# Side-chain changes in a nanobody against a bacterial DUF4143 domain-containing protein

The site on this bacterial DUF4143 domain-containing protein posed a problem of mixed chemistry. A helical face placed alanine and isoleucine beside polar glutamines, while neighbouring strands and a loop presented exposed backbone, aromatic rings and charged groups. A binder had to cover the nonpolar surface without leaving polar groups buried and unpaired. All structures and binding changes reported here are the predictions of a computational model, and none was observed experimentally.

Target sequence, possibly a single domain of the protein: MGHGILKALQPHLKPGASWEDFCLAQILSICGNRDAYFWGTHSGAELDLLLSHNGRRLGVEFKFTDRPATTKSMRVVQQDLMLDHLYVVHPGEHTFALDTAITAVTLQQLTAILLATN

Starting nanobody (VHH): QVQLVESGGGLVQAGGSLKVSCAASGRTFSIVAMAWFRQAPGKEREFVSGIIFPDATYYADSVKGRFTISRDNTKNTVSLQMDSLKPEDTAVYYCAAAVELSGTDFSESEFAYWGQGTQVTVSS

The two are predicted to dock like this:
């Protein structure tokens, strides 16, 4: 009942977009935008991108820090959307685990993951 | 903080199949990738196959189409199914785990944790 509202992403991306918009465009160029959504709850839990890719429910968050950490919102989102994995994209140089099934990733590593054969 | 134990090695005839497995224990939530490397006598250790969690798979050209890597999340186990085995596949197979990746390749320097290896011998 208060789990969230699924919102389709806006289909346009413009020149001069933010770092987050650039990352989103790269991800959607690989996955397509047909099954890509923003999600949020009235209590303020949000997910920047929910997508289906190769039969997996994946969440993507964008954090403009090289020291991302897990948040309560991420754990709520992970459970409520039954994510197979949550990626936290950051501008730092390394990919590492934040928690079970939550990974801090570089954009380059995430694109390589999405292009891999299952 | 992570321990890796390989199993499933053995002797098999050319053209046969074998499955090796790697069980991870300890701080397994920190693992972002696991891989198989192999070392034949007198040769340098080489990449065979890897998986970036949860399921992005990669293969060396020499094994592509013959080997299949898979992961069992509930058991923290990664397995390598090896089909159409050839004598040149004879080696000690090592399981390795990475807790931090700085690139997108599977260089040995990315992997902080290693098992002790399991022998695979393919007779002609």
């Amino acid at each position: 009942m208060g789990h969230g509202i699924l919102k389709a992403l806006q289909p346009h991306l413009k020149p001069g977009a933010s770092w987050e918009d650039f990352c989103l465009a790269q991800i959607l160029s690989i996955c397509g935008n047909r099954d890509a959504y923003f999600w949020g709850t009235h209590s303020g839990a949000e997910l920047d991108l929910l997508l289906s890719h190769n039969g997996r429910r994946l969440g993507v968050e964008f954090k403009f820090t090289d020291r991302p950490a897990t948040t309560k919102s991420m754990r709520v989102v992970q459970q409520d959307l039954m994510l197979d994995h949550l990626y936290v994209v950051h501008p730092g140089e390394h990919t590492f685990a934040l928690d079970t099934a939550i990974t801090a990733v570089t954009l380059q590593q995430l694109t390589a993951i999405l292009l891999a054969t299952n | 903080q992570v321990q890796l134990v390989e199993s499933g090695g053995g002797l098999v005839q050319a053209g046969g199949s074998l499955k090796v497995s790697c069980a991870a224990s300890g701080r397994t939530f920190s693992i972002v990738a696991m891989a198989w490397f192999r070392q034949a006598p007198g040769k340098e250790r080489e990449f065979v196959s890897g998986i970036i969690f949860p399921d992005a798979t990669y293969y060396a050209d020499s094994v592509k189409g013959r080997f299949t890597i898979s992961r069992d999340n509930t058991k923290n186990t990664v397995s390598l199914q090896m089909d159409s085995l050839k004598p040149e596949d004879t080696a000690v197979y090592y399981c390795a785990a990475a807790v931090e990746l700085s690139g997108t390749d599977f260089s040995e320097s990315e992997f902080a944790y290693w098992g002790q290896g399991t022998q695979v011998t393919v007779s002609s």

Residues are numbered sequentially along each chain, not by an antibody numbering scheme. The starting binder reached the target through all three complementarity-determining regions (CDRs). CDR1 lay near target F96, A97 and D99, CDR2 met R56, H85 and the helix around I113, and CDR3 spanned from H94 and T95 to the same helix. Each trial was built on the running best, initially the starting design, and compared with it.

## Trial 1: T to R at position 104

Binder T104, in CDR3, rested against Q108, Q109 and A112 on the target helix. With R in its place, the design was predicted to come out far behind the running best. The model could not place this variant on the target with confidence. A long, charged side chain probably did not fit where the compact threonine had sat.

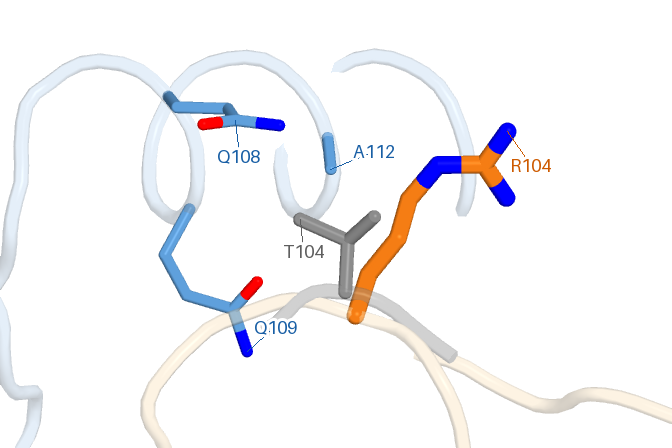
T to R at binder position 104 beside target Q108, Q109 and A112, with the old side chain in gray, the new one in orange and target residues in blue. Here and below, any dashes link polar atoms that lie close in one sampled model; a bond that most other predictions lack is treated as absent in the text.

## Trial 2: L to F at position 101

Binder L101, in CDR3, lay against the target strand at T95, and their backbones shared a hydrogen bond. It was changed to F, and the predicted outcome for binding was a steep decline. No reliable binding arrangement emerged. Phenylalanine has the same backbone groups, so the likely difficulty was its broad, rigid ring, which may have kept the two chains from pairing.

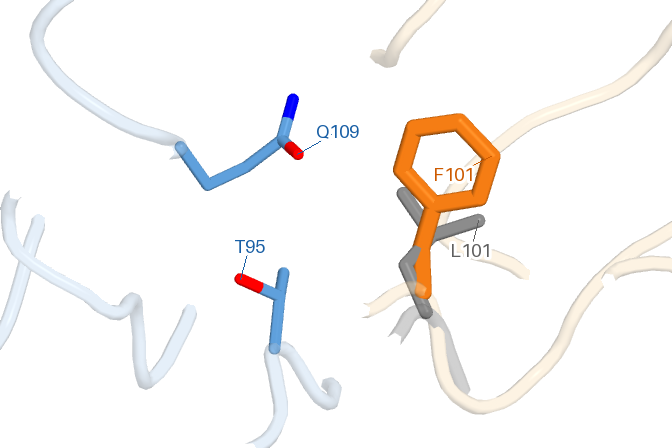
L to F at binder position 101, shown with target T95 and Q109.

## Trial 3: D to Q at position 55 and T to S at position 57

In CDR2, binder D55 formed a salt bridge with target R56, and binder T57 hydrogen-bonded to the backbone of target T117. For the variant with Q55 and S57, predicted binding persisted essentially unchanged, and the running best was retained. Q55 still leaned against R56 without the charge pairing, while S57 only grazed target A116. Neither polar bond appeared essential, perhaps because water competes well for such partners.

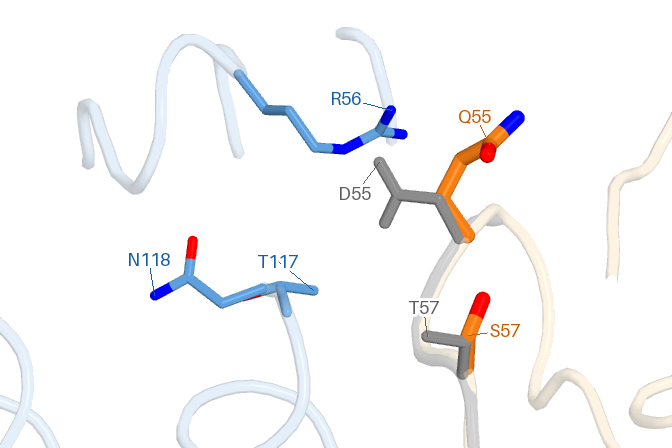
D to Q at binder position 55 and T to S at position 57, shown with target R56, T117 and N118.

## Trial 4: T to V at position 104

Binder T104, in contact with target Q108, Q109 and A112, was changed to V. Next to the running best, this variant was predicted to bind better, and V104 was carried forward. It touched the same residues. Valine keeps the branched shape of threonine but has a methyl in place of the hydroxyl, which probably suited A112 and the aliphatic parts of the glutamines. Together with the arginine result, this suggested a small, nonpolar niche.

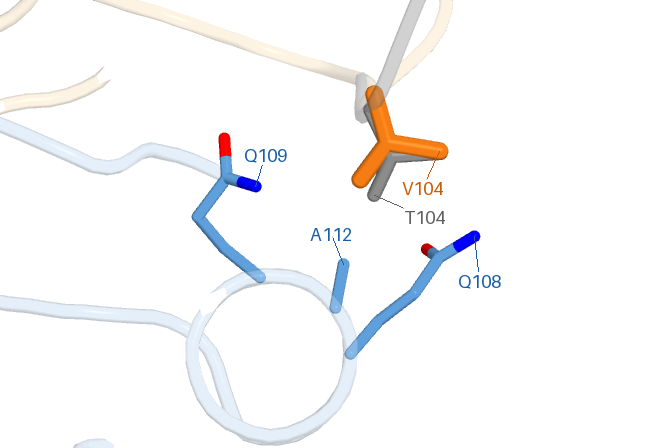
T to V at binder position 104, shown with target Q108, Q109 and A112.

## Trial 5: S to D at position 102

Binder S102, in CDR3, had only slight contact with E93 and H94 in a target loop. With D at this position, the design was predicted to fall behind the running best. D102 settled against H94, but its negative charge near target E93 may have outweighed that closer contact.

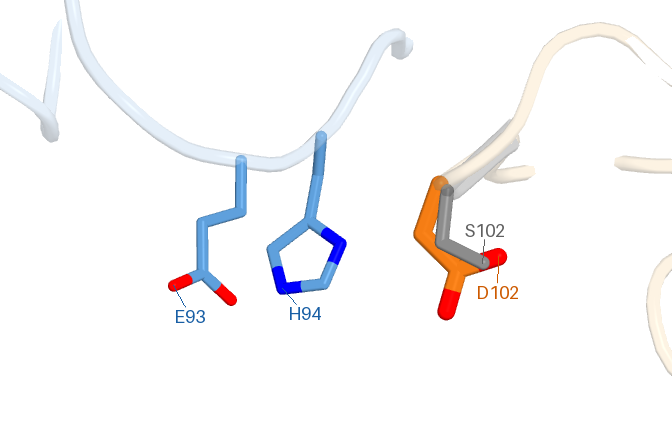
S to D at binder position 102, shown with target E93 and H94.

## Trial 6: T to K at position 57

In the model of the running best, CDR2 residue T57 merely brushed target A116 and N118. It was changed to K, and the computed outcome was no appreciable change in binding, so T57 stayed. K57 made only glancing contact with A116, T117 and N118. Tolerance of both serine and lysine suggested a position at the rim of the interface.

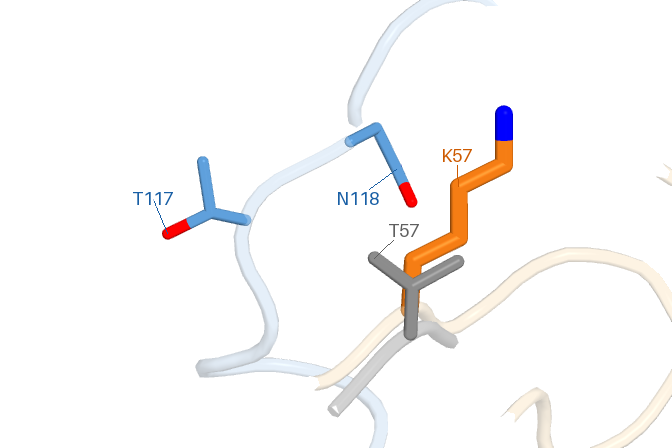
T to K at binder position 57, shown with target T117 and N118.

## Trial 7: V to T at position 32 and S to F at position 102

Binder V32, in CDR1, sat against target F96 and A97, while binder S102 skimmed E93 and H94. For the variant with T32 and F102, predicted binding deteriorated sharply. The model found no convincing complex. A hydroxyl beside nonpolar F96 could have been costly, as could a bulky ring within CDR3, but the trial did not separate the two.

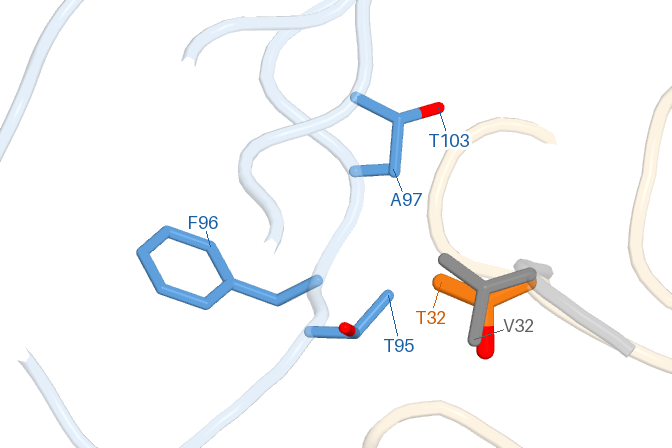
V to T at binder position 32, shown with target T95, F96, A97 and T103.

## Trial 8: F to S at position 29 and Y to F at position 58

Binder F29, in CDR1, contacted target D99. Binder Y58, in CDR2, lay against target A116 and hydrogen-bonded to the backbone of A112. Next to the running best, the variant with S29 and F58 was predicted to bind better, and both changes were kept.

S29 only grazed target A97, whereas F58 lost the hydrogen bond and rested on both A112 and A116. A nonpolar ring plausibly suited these alanines, and removing a hydrophobic ring from beside acidic D99 may also have helped. Neither change was tested alone, so neither could be credited.

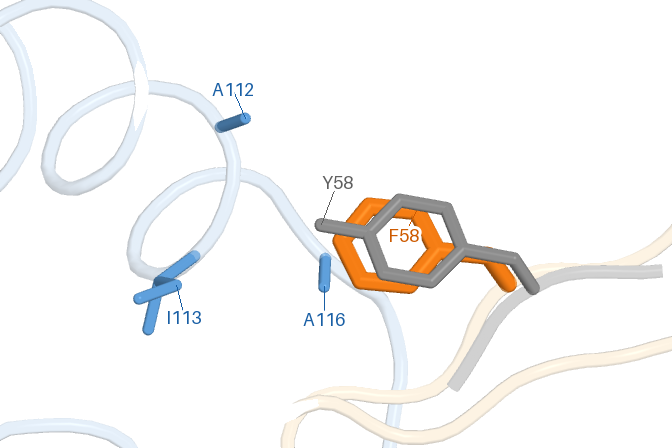
Y to F at binder position 58, shown with target A112, I113 and A116.

## Trial 9: T to N at position 57 and L to Y at position 101

Binder T57 was again modelled with a hydrogen bond to the backbone of target T117, and binder L101 paired with and lay against T95. With N57 and Y101, the design was predicted to come out far behind the running best. Its position on the target could not be determined reliably. Y101 was the likelier cause, since phenylalanine there had also been disruptive and position 57 had tolerated other residues, although N57 could not be excluded.

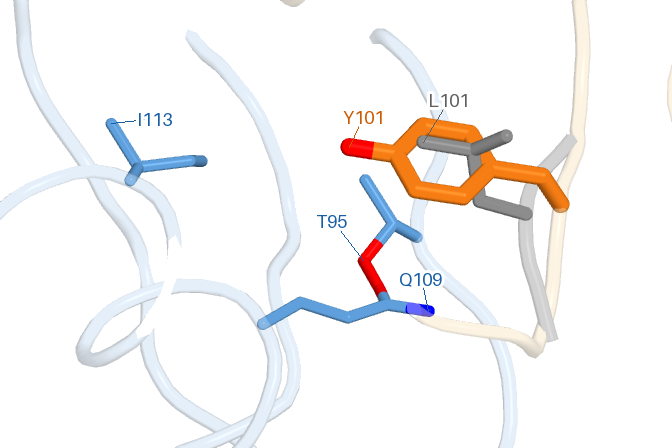
L to Y at binder position 101, shown with target T95, Q109 and I113.

## Trial 10: S to R at position 107

Binder S107, in CDR3, had no persistent contact with the target. It was changed to R, and the predicted outcome for binding was a decline. R107 did not engage the target either, but binder E100 lost its hydrogen bond to target H94, and binder V104 lost contact with Q108. The arginine may have acted indirectly by shifting the CDR3 loop.

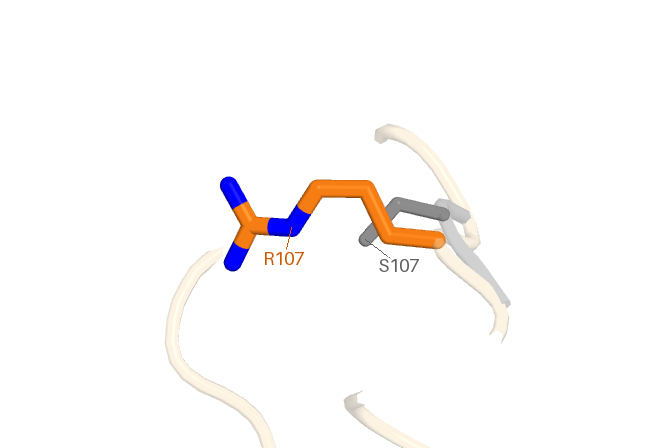
S to R at binder position 107, with no target residue close enough to be drawn.

## Trial 11: E to W at position 100

Binder E100, in CDR3, lay against target H94 and hydrogen-bonded to it. For the W100 variant, predicted binding deteriorated. Tryptophan contacted both H94 and F96, but the hydrogen bond was gone. The added aromatic contact apparently did not compensate for the loss of a flexible, polar partner for the histidine.

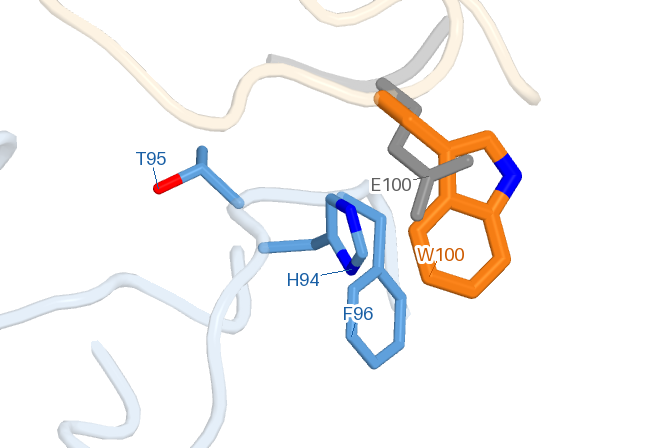
E to W at binder position 100, shown with target H94, T95 and F96.

## Trial 12: E to D at position 110

Binder E110, in CDR3, made no lasting contact with the target and was shortened to D. Next to the running best, this variant was predicted to bind better, and D110 was carried forward. D110 also stayed clear of the target, while binder V32 lost contact with A97 and binder T57 lost its hydrogen bond to T117. The contacts did not explain the gain, although an effect on loop conformation was possible.

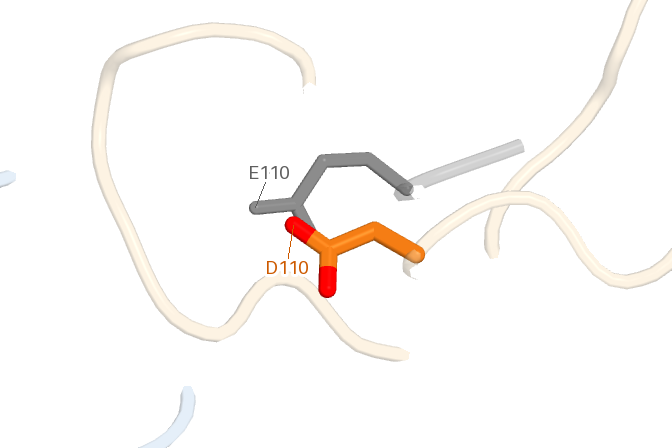
E to D at binder position 110, with no target residue close enough to be drawn.

## Trial 13: P to T at position 54 and E to M at position 100

Binder P54, in CDR2, rested on target H85, and binder E100 now lay against H94 without the hydrogen bond. With T54 and M100, the design was predicted to fall far behind the running best.

M100 still touched H94, but the CDR2 contacts were rearranged. T54 met target I113, and binder F53 reached H85 and Y87. The salt bridge from binder D55 to R56 disappeared, as did the contacts of binder I52 with Q109 and binder A56 with I113, while V32 regained A97. Losing the rigid proline may have reshaped CDR2, though the loss of the glutamate could also have contributed.

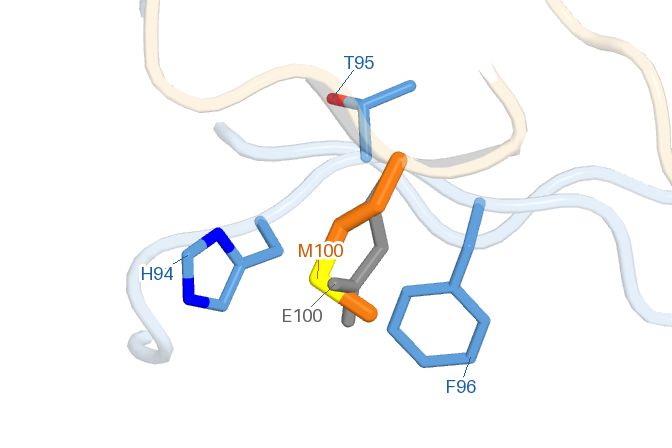
E to M at binder position 100, shown with target H94, T95 and F96.

## Trial 14: A to V at position 56

Binder A56, in CDR2, sat against target I113. It was changed to V, and the computed outcome for binding was a decline. V56 touched I113 and T117, but binder F58 lost contact with A112. The extra bulk probably nudged this part of CDR2 away from the helix.

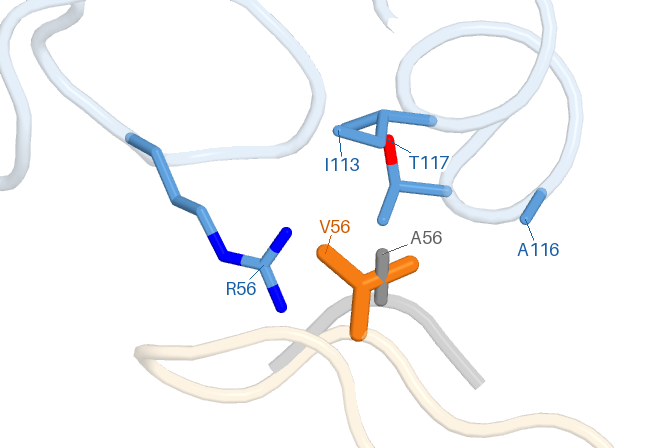
A to V at binder position 56, shown with target R56, I113, A116 and T117.

## Trial 15: S to I at position 30

Binder S30, in CDR1, had marginal contact with target A97. For the I30 variant, predicted binding stayed about the same, and the change was not kept. I30 likewise only brushed A97, although binder V32 gained contact with T95. The position was probably too peripheral to bury a larger nonpolar group.

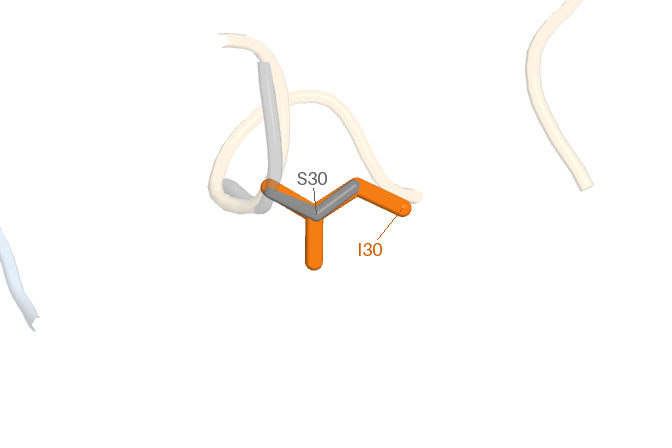
S to I at binder position 30, with no target residue close enough to be drawn.

## Trial 16: S to I at position 102

Binder S102, lightly touching target E93 and H94, was changed to I. Next to the running best, this variant was predicted to bind about equally well, and S102 was retained. I102 lay against H94, but binder L101 no longer nestled against T95, so one contact may have offset the other. Tolerance of isoleucine suggested that aspartate had been penalized more for its charge than for its size.

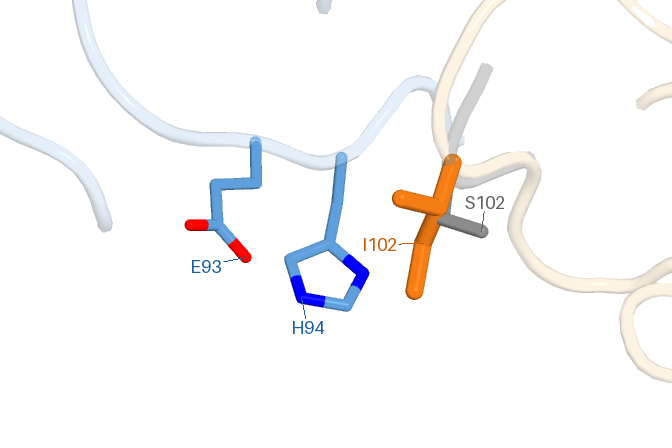
S to I at binder position 102, shown with target E93 and H94.

## The resulting design

The overall best design came from trial 12 and carried F to S at position 29, Y to F at position 58, T to V at position 104 and E to D at position 110. It was predicted to bind far better than the starting design, with moderate confidence in the modelled interface.

Final sequence: QVQLVESGGGLVQAGGSLKVSCAASGRTSSIVAMAWFRQAPGKEREFVSGIIFPDATFYADSVKGRFTISRDNTKNTVSLQMDSLKPEDTAVYYCAAAVELSGVDFSESDFAYWGQGTQVTVSS

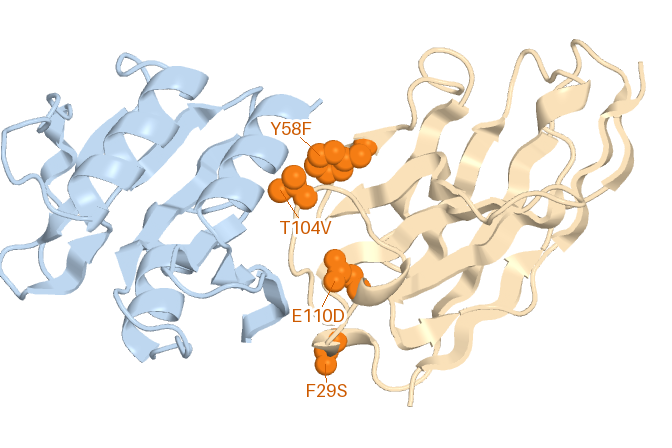
The whole final complex, with the target in pale blue, the binder in pale orange and the side chains that differ from the start as orange spheres.

## What the predictions favored at this site

The target helix favored closely fitted, nonpolar side chains. Binder V104 covered Q108, Q109 and A112, I52 met Q109 and I113, A56 met I113, and F58 lay over A112 and A116. The backbone of binder G103 added a hydrogen bond to Q109. The evidence was clearest for a small, branched nonpolar residue at 104 and for alanine over valine at 56, whereas F58 was favored only in combination with S29.

Along the target strands and loop, the predictions favored leucine at binder position 101, paired through its backbone with T95, and glutamate at 100 beside H94. V32 against F96 and P54 against H85 also appeared worth keeping, though each was changed only alongside another residue. Binder D55 formed a salt bridge with target R56 that seemed dispensable, positions 30 and 57 were tolerant, and aspartate at 110 was favored without touching the target.

The changes to avoid, according to the predictions, were arginine at binder positions 104 and 107, aromatic rings at 100 and 101, negative charge at 102 near target E93, and added bulk at 56. Larger side chains that reached more of the target brought no predicted benefit when they disturbed the existing fit.